# Reshaping a minibinder against the thioester hydrolase YbgC

We start with a 91-residue minibinder that rests two strands, the loop between them and a helix against its target, the acyl-CoA thioester hydrolase YbgC from Alphaproteobacteria.

Target: MKKIHCSDFTVFYEDTDSTGFSYHTSYLKFAERARSKMLIDSFPDIVSKINLKTHFFVIREINVEYFKPAFLFDNLIISTFFVRNQMASFHLQHNVLRDKTLLCKIKVKLVWIDAESKLPLRLPSDLISRFKLMEVV

Starting design: MIRVAVYEEDEKSSLMEFEFATPEELGRVTKQVSRTLLGDNFSAEPGRSEETGAPAVVARSLDDDDNLSPSVDFLSGGEADVQTVADIARQ

Predicted complex (target, then binder):
Amino acid sequence: MKKIHCSDFTVFYEDTDSTGFSYHTSYLKFAERARSKMLIDSFPDIVSKINLKTHFFVIREINVEYFKPAFLFDNLIISTFFVRNQMASFHLQHNVLRDKTLLCKIKVKLVWIDAESKLPLRLPSDLISRFKLMEVV
Amino acid sequence: MIRVAVYEEDEKSSLMEFEFATPEELGRVTKQVSRTLLGDNFSAEPGRSEETGAPAVVARSLDDDDNLSPSVDFLSGGEADVQTVADIARQ
């Protein structure tokens, strides 16, 4: 499993309930933002295809493990790991951290889709080759 | 209605699931997905899912010299439907 990206996020009021605890669903939103930032930062050709609405990723499956709560105004780091891929799908893991403490672990399976036909497509070869080359220890 | 789930090799969840009215529609989609994922030179044979044992069309790339070439399973409702789907996908 290869760490390929990090993003920072702050927990704001919109992410918390009345007690100041982050909603469980907020972790999924943070992971989505981290995934989007990774694409924007590193894969402009893929982002261009998504912006042209000719292609998109679909989340096929999510698995979430909650360990500890996040609180209003916490500074979180989302570490993204490349796990594995097949022809049209790949698996990522997002670790949500506060001060190196793991709060939440999120595993996702994504599928690359033709927007017109709605059918799966082969992953862009540069996506996978870059994931394999860009491991951060 | 014919329900089909498309699986990549060694995956426990499908890429996607479809419903079609006829084996002919499924056959065309099977061909299109197989060509897109495996390339223009692929086999499509009746078989069974290793994961579930359900009747399937197993598509596999023929461009690879390795017998462990990636495959895609199209799980459908019946063996008769599976043969028809495989025949259409190879046309």

Every structure and binding outcome we discuss comes from computational prediction rather than measurement.

On the polar side of the interface, binder Glu8 hydrogen-bonds to the target's Met87–Ser89 segment, while binder Glu11 forms salt bridges with target Arg84 and Lys109. On the hydrophobic side, the binder's second strand and first helix cover target Met87, Leu119, Pro120 and Leu121. Each step mutates the best design so far, which we call the parent sequence.

## 1. Phe18Leu + Ala59Ser

Predicted affinity increases, and both mutations enter the parent sequence. On the binder's second strand, Phe18 has no steady partner, whereas leucine reaches target Leu119, although binder Pro70 loses target Met87. Binder position 59 makes no lasting contact either way, so leucine is the likelier contributor, but we cannot separate the two.

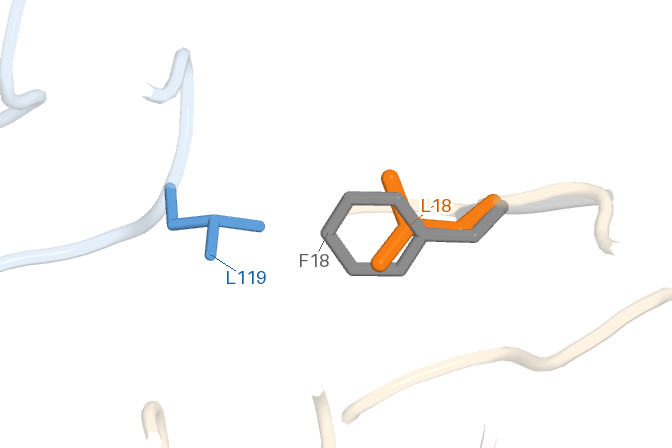
Phe18Leu beside target Leu119, with the old side chain gray, the new one orange and the target blue. In every panel, a dashed line is a polar contact in that particular model; some don't hold up in repeat predictions, and the text doesn't count them.

## 2. Glu17Gln + Leu37Glu

Predicted affinity decreases sharply, so we keep the parent. The variant cannot be placed reliably. In the parent, Glu17 pairs with target Arg60, and Leu37 lies against target Met87, Leu121 and Arg122. Losing the salt bridge could hurt, as could pushing a charge into that largely greasy patch.

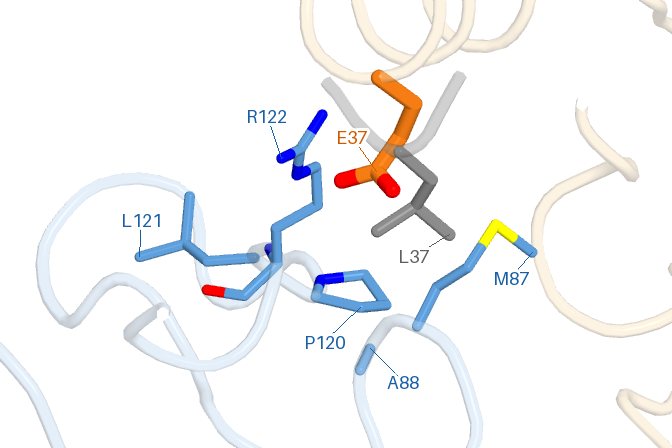
Leu37Glu, overlaid on the earlier pose, near target Met87, Leu121 and Arg122.

## 3. Glu8Trp + Glu11His

This pair is predicted to be severely damaging and is dropped. No trustworthy binding mode emerges. Tryptophan probably cannot reproduce Glu8's hydrogen bonds to the target backbone, and histidine lacks the negative charge that suits target Arg84 and Lys109.

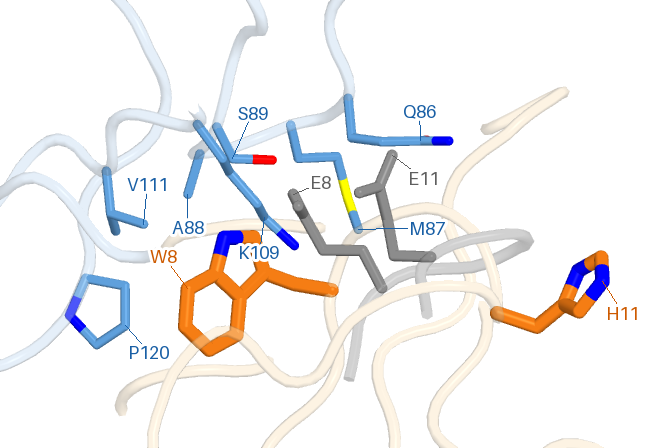
Glu8Trp + Glu11His, overlaid on the earlier pose, near target Gln86, Ser89 and Lys109.

## 4. Glu9Gln + Glu51Arg

Predicted affinity is higher, and we carry both loop mutations forward. Binder residue 9 holds target Gln86 through its backbone before and after, and residue 51 has no steady partner, so local contacts do not explain the gain. Elsewhere, binder Glu8 adds a hydrogen bond to the backbone of target Ser89, and binder Thr36 and Leu37 engage target Pro120.

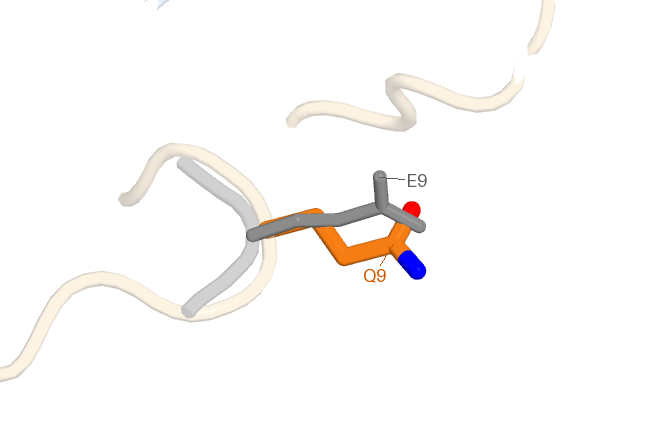
Glu9Gln, with no target residue close enough to draw.

## 5. Met16Trp + Asp66Glu

These mutations are predicted to destabilize the complex greatly, and the parent stands. On the binder's second strand, tryptophan keeps methionine's contact with target Pro120 but trades target Leu119 for Val58. Meanwhile, Glu66 loses the salt bridge that Asp66 makes with target Arg122, despite having the same charge. Either change could be responsible.

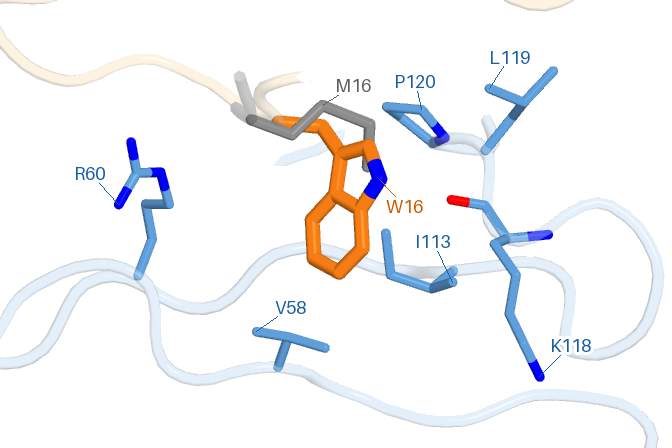
Met16Trp among target Val58, Leu119 and Pro120.

## 6. Glu8Val + Glu11Lys

Predicted affinity is far lower, and we discard the pair. Without a dependable model of this complex, we reason from the parent. Valine's side chain cannot accept hydrogen bonds, and lysine would bring a positive charge up to target Arg84 and Lys109.

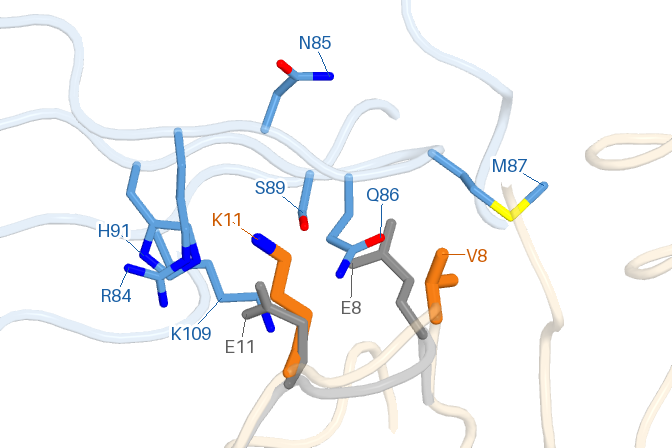
Glu8Val + Glu11Lys, overlaid on the earlier pose, near target Arg84, Ser89 and Lys109.

## 7. Leu38Glu + Leu68Ile

The pair is predicted to be tolerated, with no clear gain, so the parent stays. Binder residue 38 swaps a glancing contact with target Met87 for one with target Arg122. In a binder loop, Ile68 loses leucine's contact with Met87, but neighboring Asn67 takes it up, perhaps compensating.

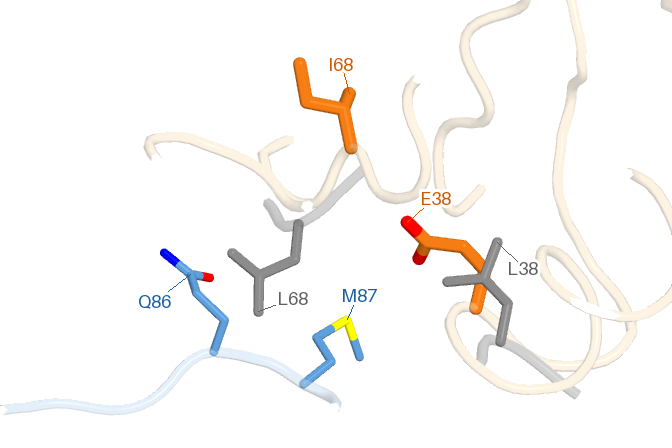
Leu38Glu + Leu68Ile with target Gln86 and Met87.

## 8. Met16Phe + Leu37Met

Predicted affinity decreases steeply, and neither mutation is kept. Phe16 still meets target Leu119 and Pro120, but Met37 gives up target Leu121, and binder Val29 loses target Leu119. These modest shifts only partly explain the drop, though they suggest that shape matters as well as hydrophobicity.

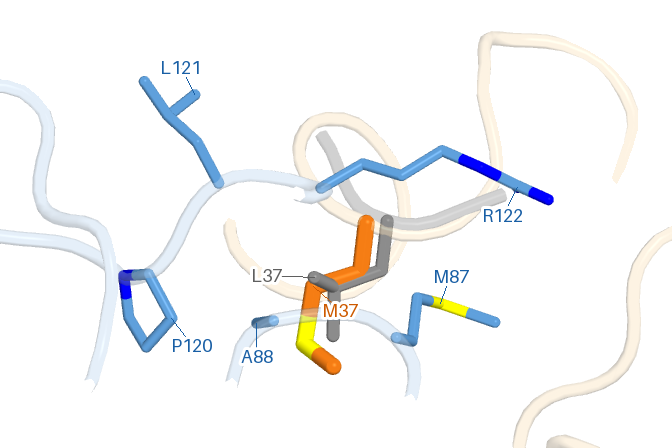
Leu37Met beside target Met87, Pro120 and Leu121.

## 9. Glu8Asn

On its own, this mutation is predicted to be highly damaging, and we drop it. The binder's placement becomes uncertain. Asparagine is shorter than glutamate and neutral, so it may lack the reach or the charge to hold the backbone of target Met87, Ala88 and Ser89.

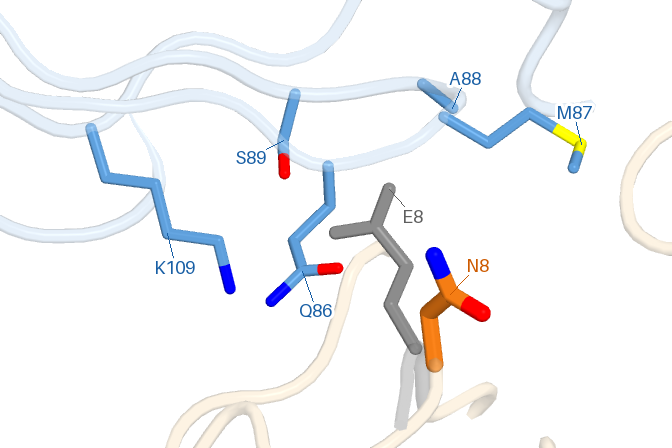
Glu8Asn near target Met87, Ala88 and Ser89.

## 10. Glu8Gln

Again predicted affinity is far lower, leaving the parent in place. Glutamine has glutamate's length and still hydrogen-bonds to target Met87, Ala88 and Ser89, although binder contacts with target Pro120 and Arg122 thin out. We can infer that charge matters, since a carboxylate generally accepts stronger hydrogen bonds from backbone NH groups than an amide does.

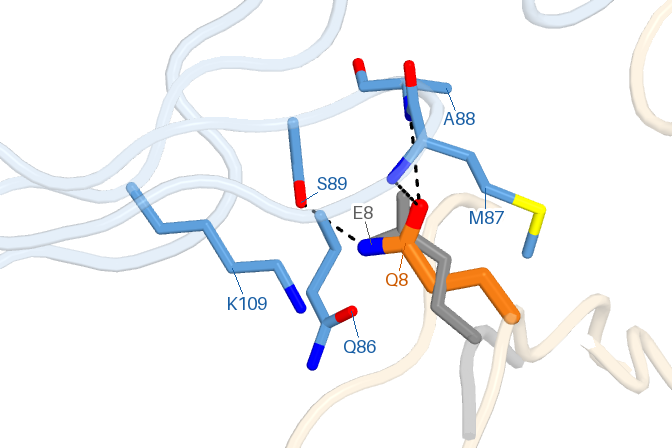
Glu8Gln near target Gln86, Met87, Ala88 and Ser89.

## 11. Leu18Ile

Predicted affinity decreases, so leucine stays. It only grazes target Leu119, but isoleucine loses even that. Branching closer to the backbone may keep the side chain from reaching across.

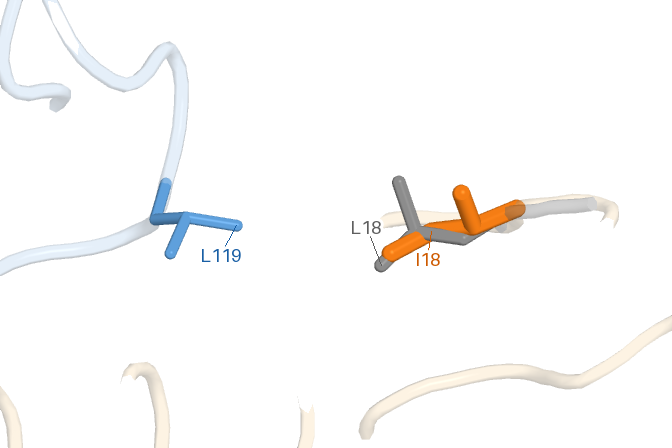
Leu18Ile beside target Leu119.

## 12. Asp66Asn + Thr84Val

Predicted affinity is essentially unchanged, and we retain the parent. Asn66 gives up the salt bridge to target Arg122, while position 84, on the binder's second helix, stays out of contact. New hydrophobic contacts, including binder Val72 with target Met87, may offset the loss. The bridge looks dispensable, which casts suspicion on the tryptophan in step 5.

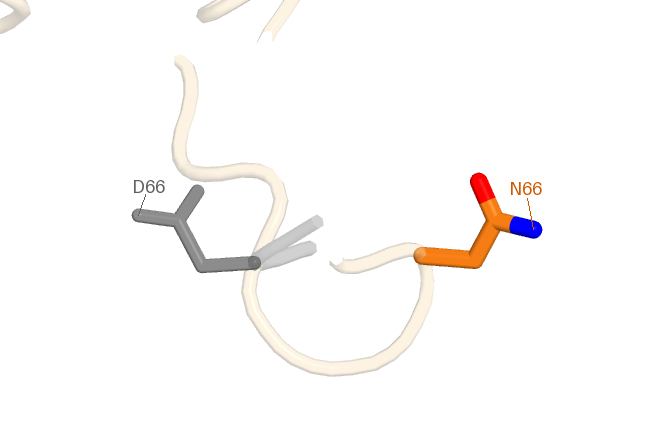
Asp66Asn, with the old binder overlaid on the new pose and no target residue near enough to draw.

## 13. Leu37Phe

This mutation is predicted to destabilize the complex and is set aside. The ring keeps leucine's partners and adds target Ala88, yet binder Thr36 and Asp66 lose their bonds to target Pro120 and Arg122, respectively. Extra bulk on the helix may disturb the surrounding fit.

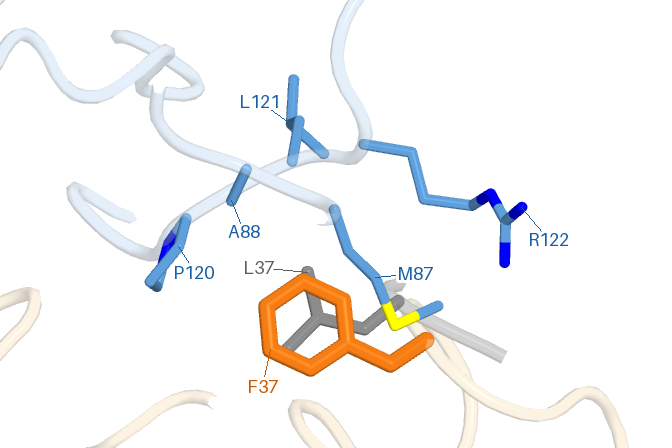
Leu37Phe among target Met87, Ala88, Pro120 and Leu121.

## 14. Ser14Gln

Predicted affinity is lower, so serine remains. From its binder loop, Ser14 hydrogen-bonds to target Arg60 through both backbone and side chain, while glutamine merely brushes target Arg60 and Lys109. Binder Leu15 picks up a backbone bond to Arg60, apparently too little to make up for the short hydroxyl.

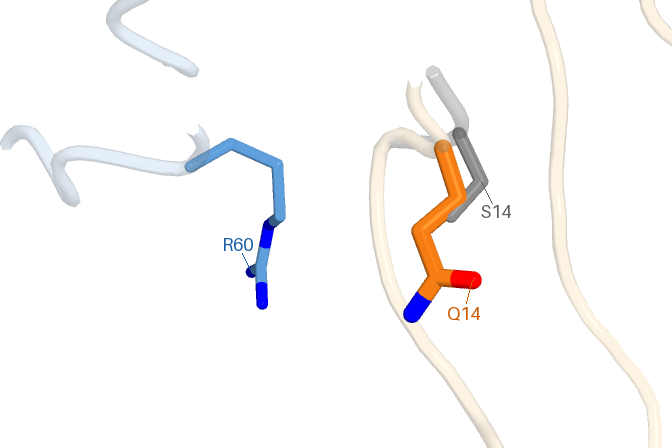
Ser14Gln beside target Arg60.

## 15. Pro70Phe

The mutation is predicted to be advantageous and joins the parent sequence. Proline rests against target Met87, whereas phenylalanine only skims it. Binder Val33 gains target Pro120, while binder Thr36 and Leu37 lose it. The contacts offer no clear explanation, though removing a proline may suit the binder's fifth strand.

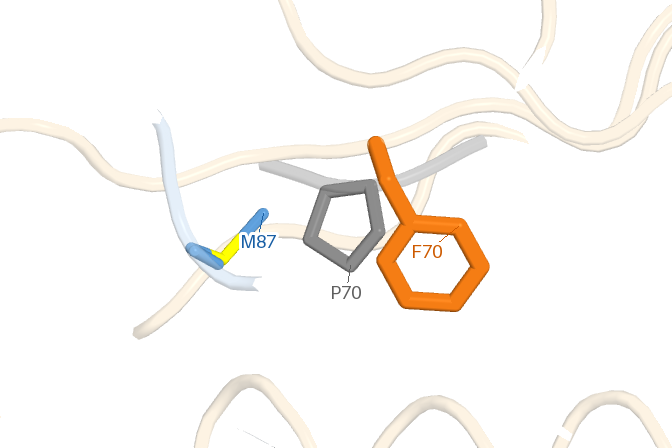
Pro70Phe beside target Met87.

## 16. Glu8Gln

In the new parent, too, predicted affinity decreases sharply, and we keep glutamate. Glutamine preserves the hydrogen bonds and even adds packing against target Met87, which strengthens the inference that the charge itself counts.

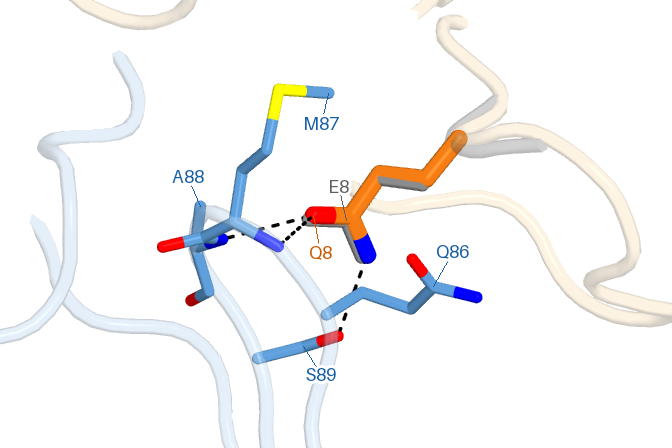
Glu8Gln with target Gln86, Met87, Ala88 and Ser89.

## 17. Leu18Val + Leu37Val

Predicted affinity is lower, and the parent holds. Val18 loses the light contact with target Leu119. Val37 keeps target Met87 and gains Pro120, but its backbone bond to target Arg122 disappears as binder Thr36 forms one. Shorter side chains may fill the interface less well, though neither mutation is tested alone.

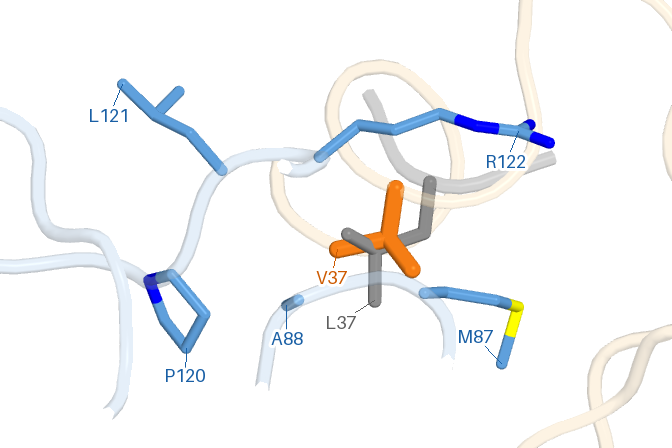
Leu37Val among target Met87, Pro120 and Arg122.

## What this target wants from a binder

The best design comes from step 15 and carries Glu9Gln + Phe18Leu + Glu51Arg + Ala59Ser + Pro70Phe. Its predicted affinity is far higher than that of the starting design.

Final design: MIRVAVYEQDEKSSLMELEFATPEELGRVTKQVSRTLLGDNFSAEPGRSERTGAPAVVSRSLDDDDNLSFSVDFLSGGEADVQTVADIARQ

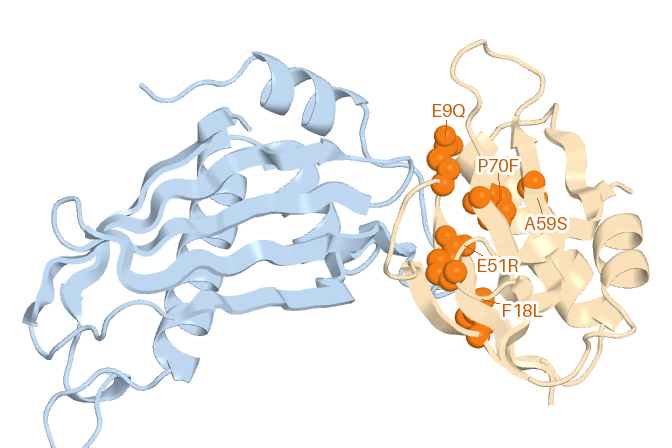
The final complex, with the target pale blue, the binder pale orange and the mutated side chains as orange spheres.

The predictions favor, above all, glutamate at binder position 8, facing the target's Met87–Ser89 segment. They also favor Ser14 against target Arg60, and probably Glu11 against target Arg84 and Lys109, although Glu11 is never mutated alone.

Over the target's hydrophobic patch, from Met87 to Leu119 and Pro120, they favor leucine at binder positions 18 and 37 and, on evidence from paired mutations only, methionine at 16. Binder Leu15 and Val33 also cover this patch but are untested.

The predicted gains all come from mutations at the rim of the interface or outside it. The models therefore favor exploring there, while avoiding a neutral residue at position 8, a long side chain at 14, branching near the backbone at 18, and aromatic bulk at 37 and probably 16.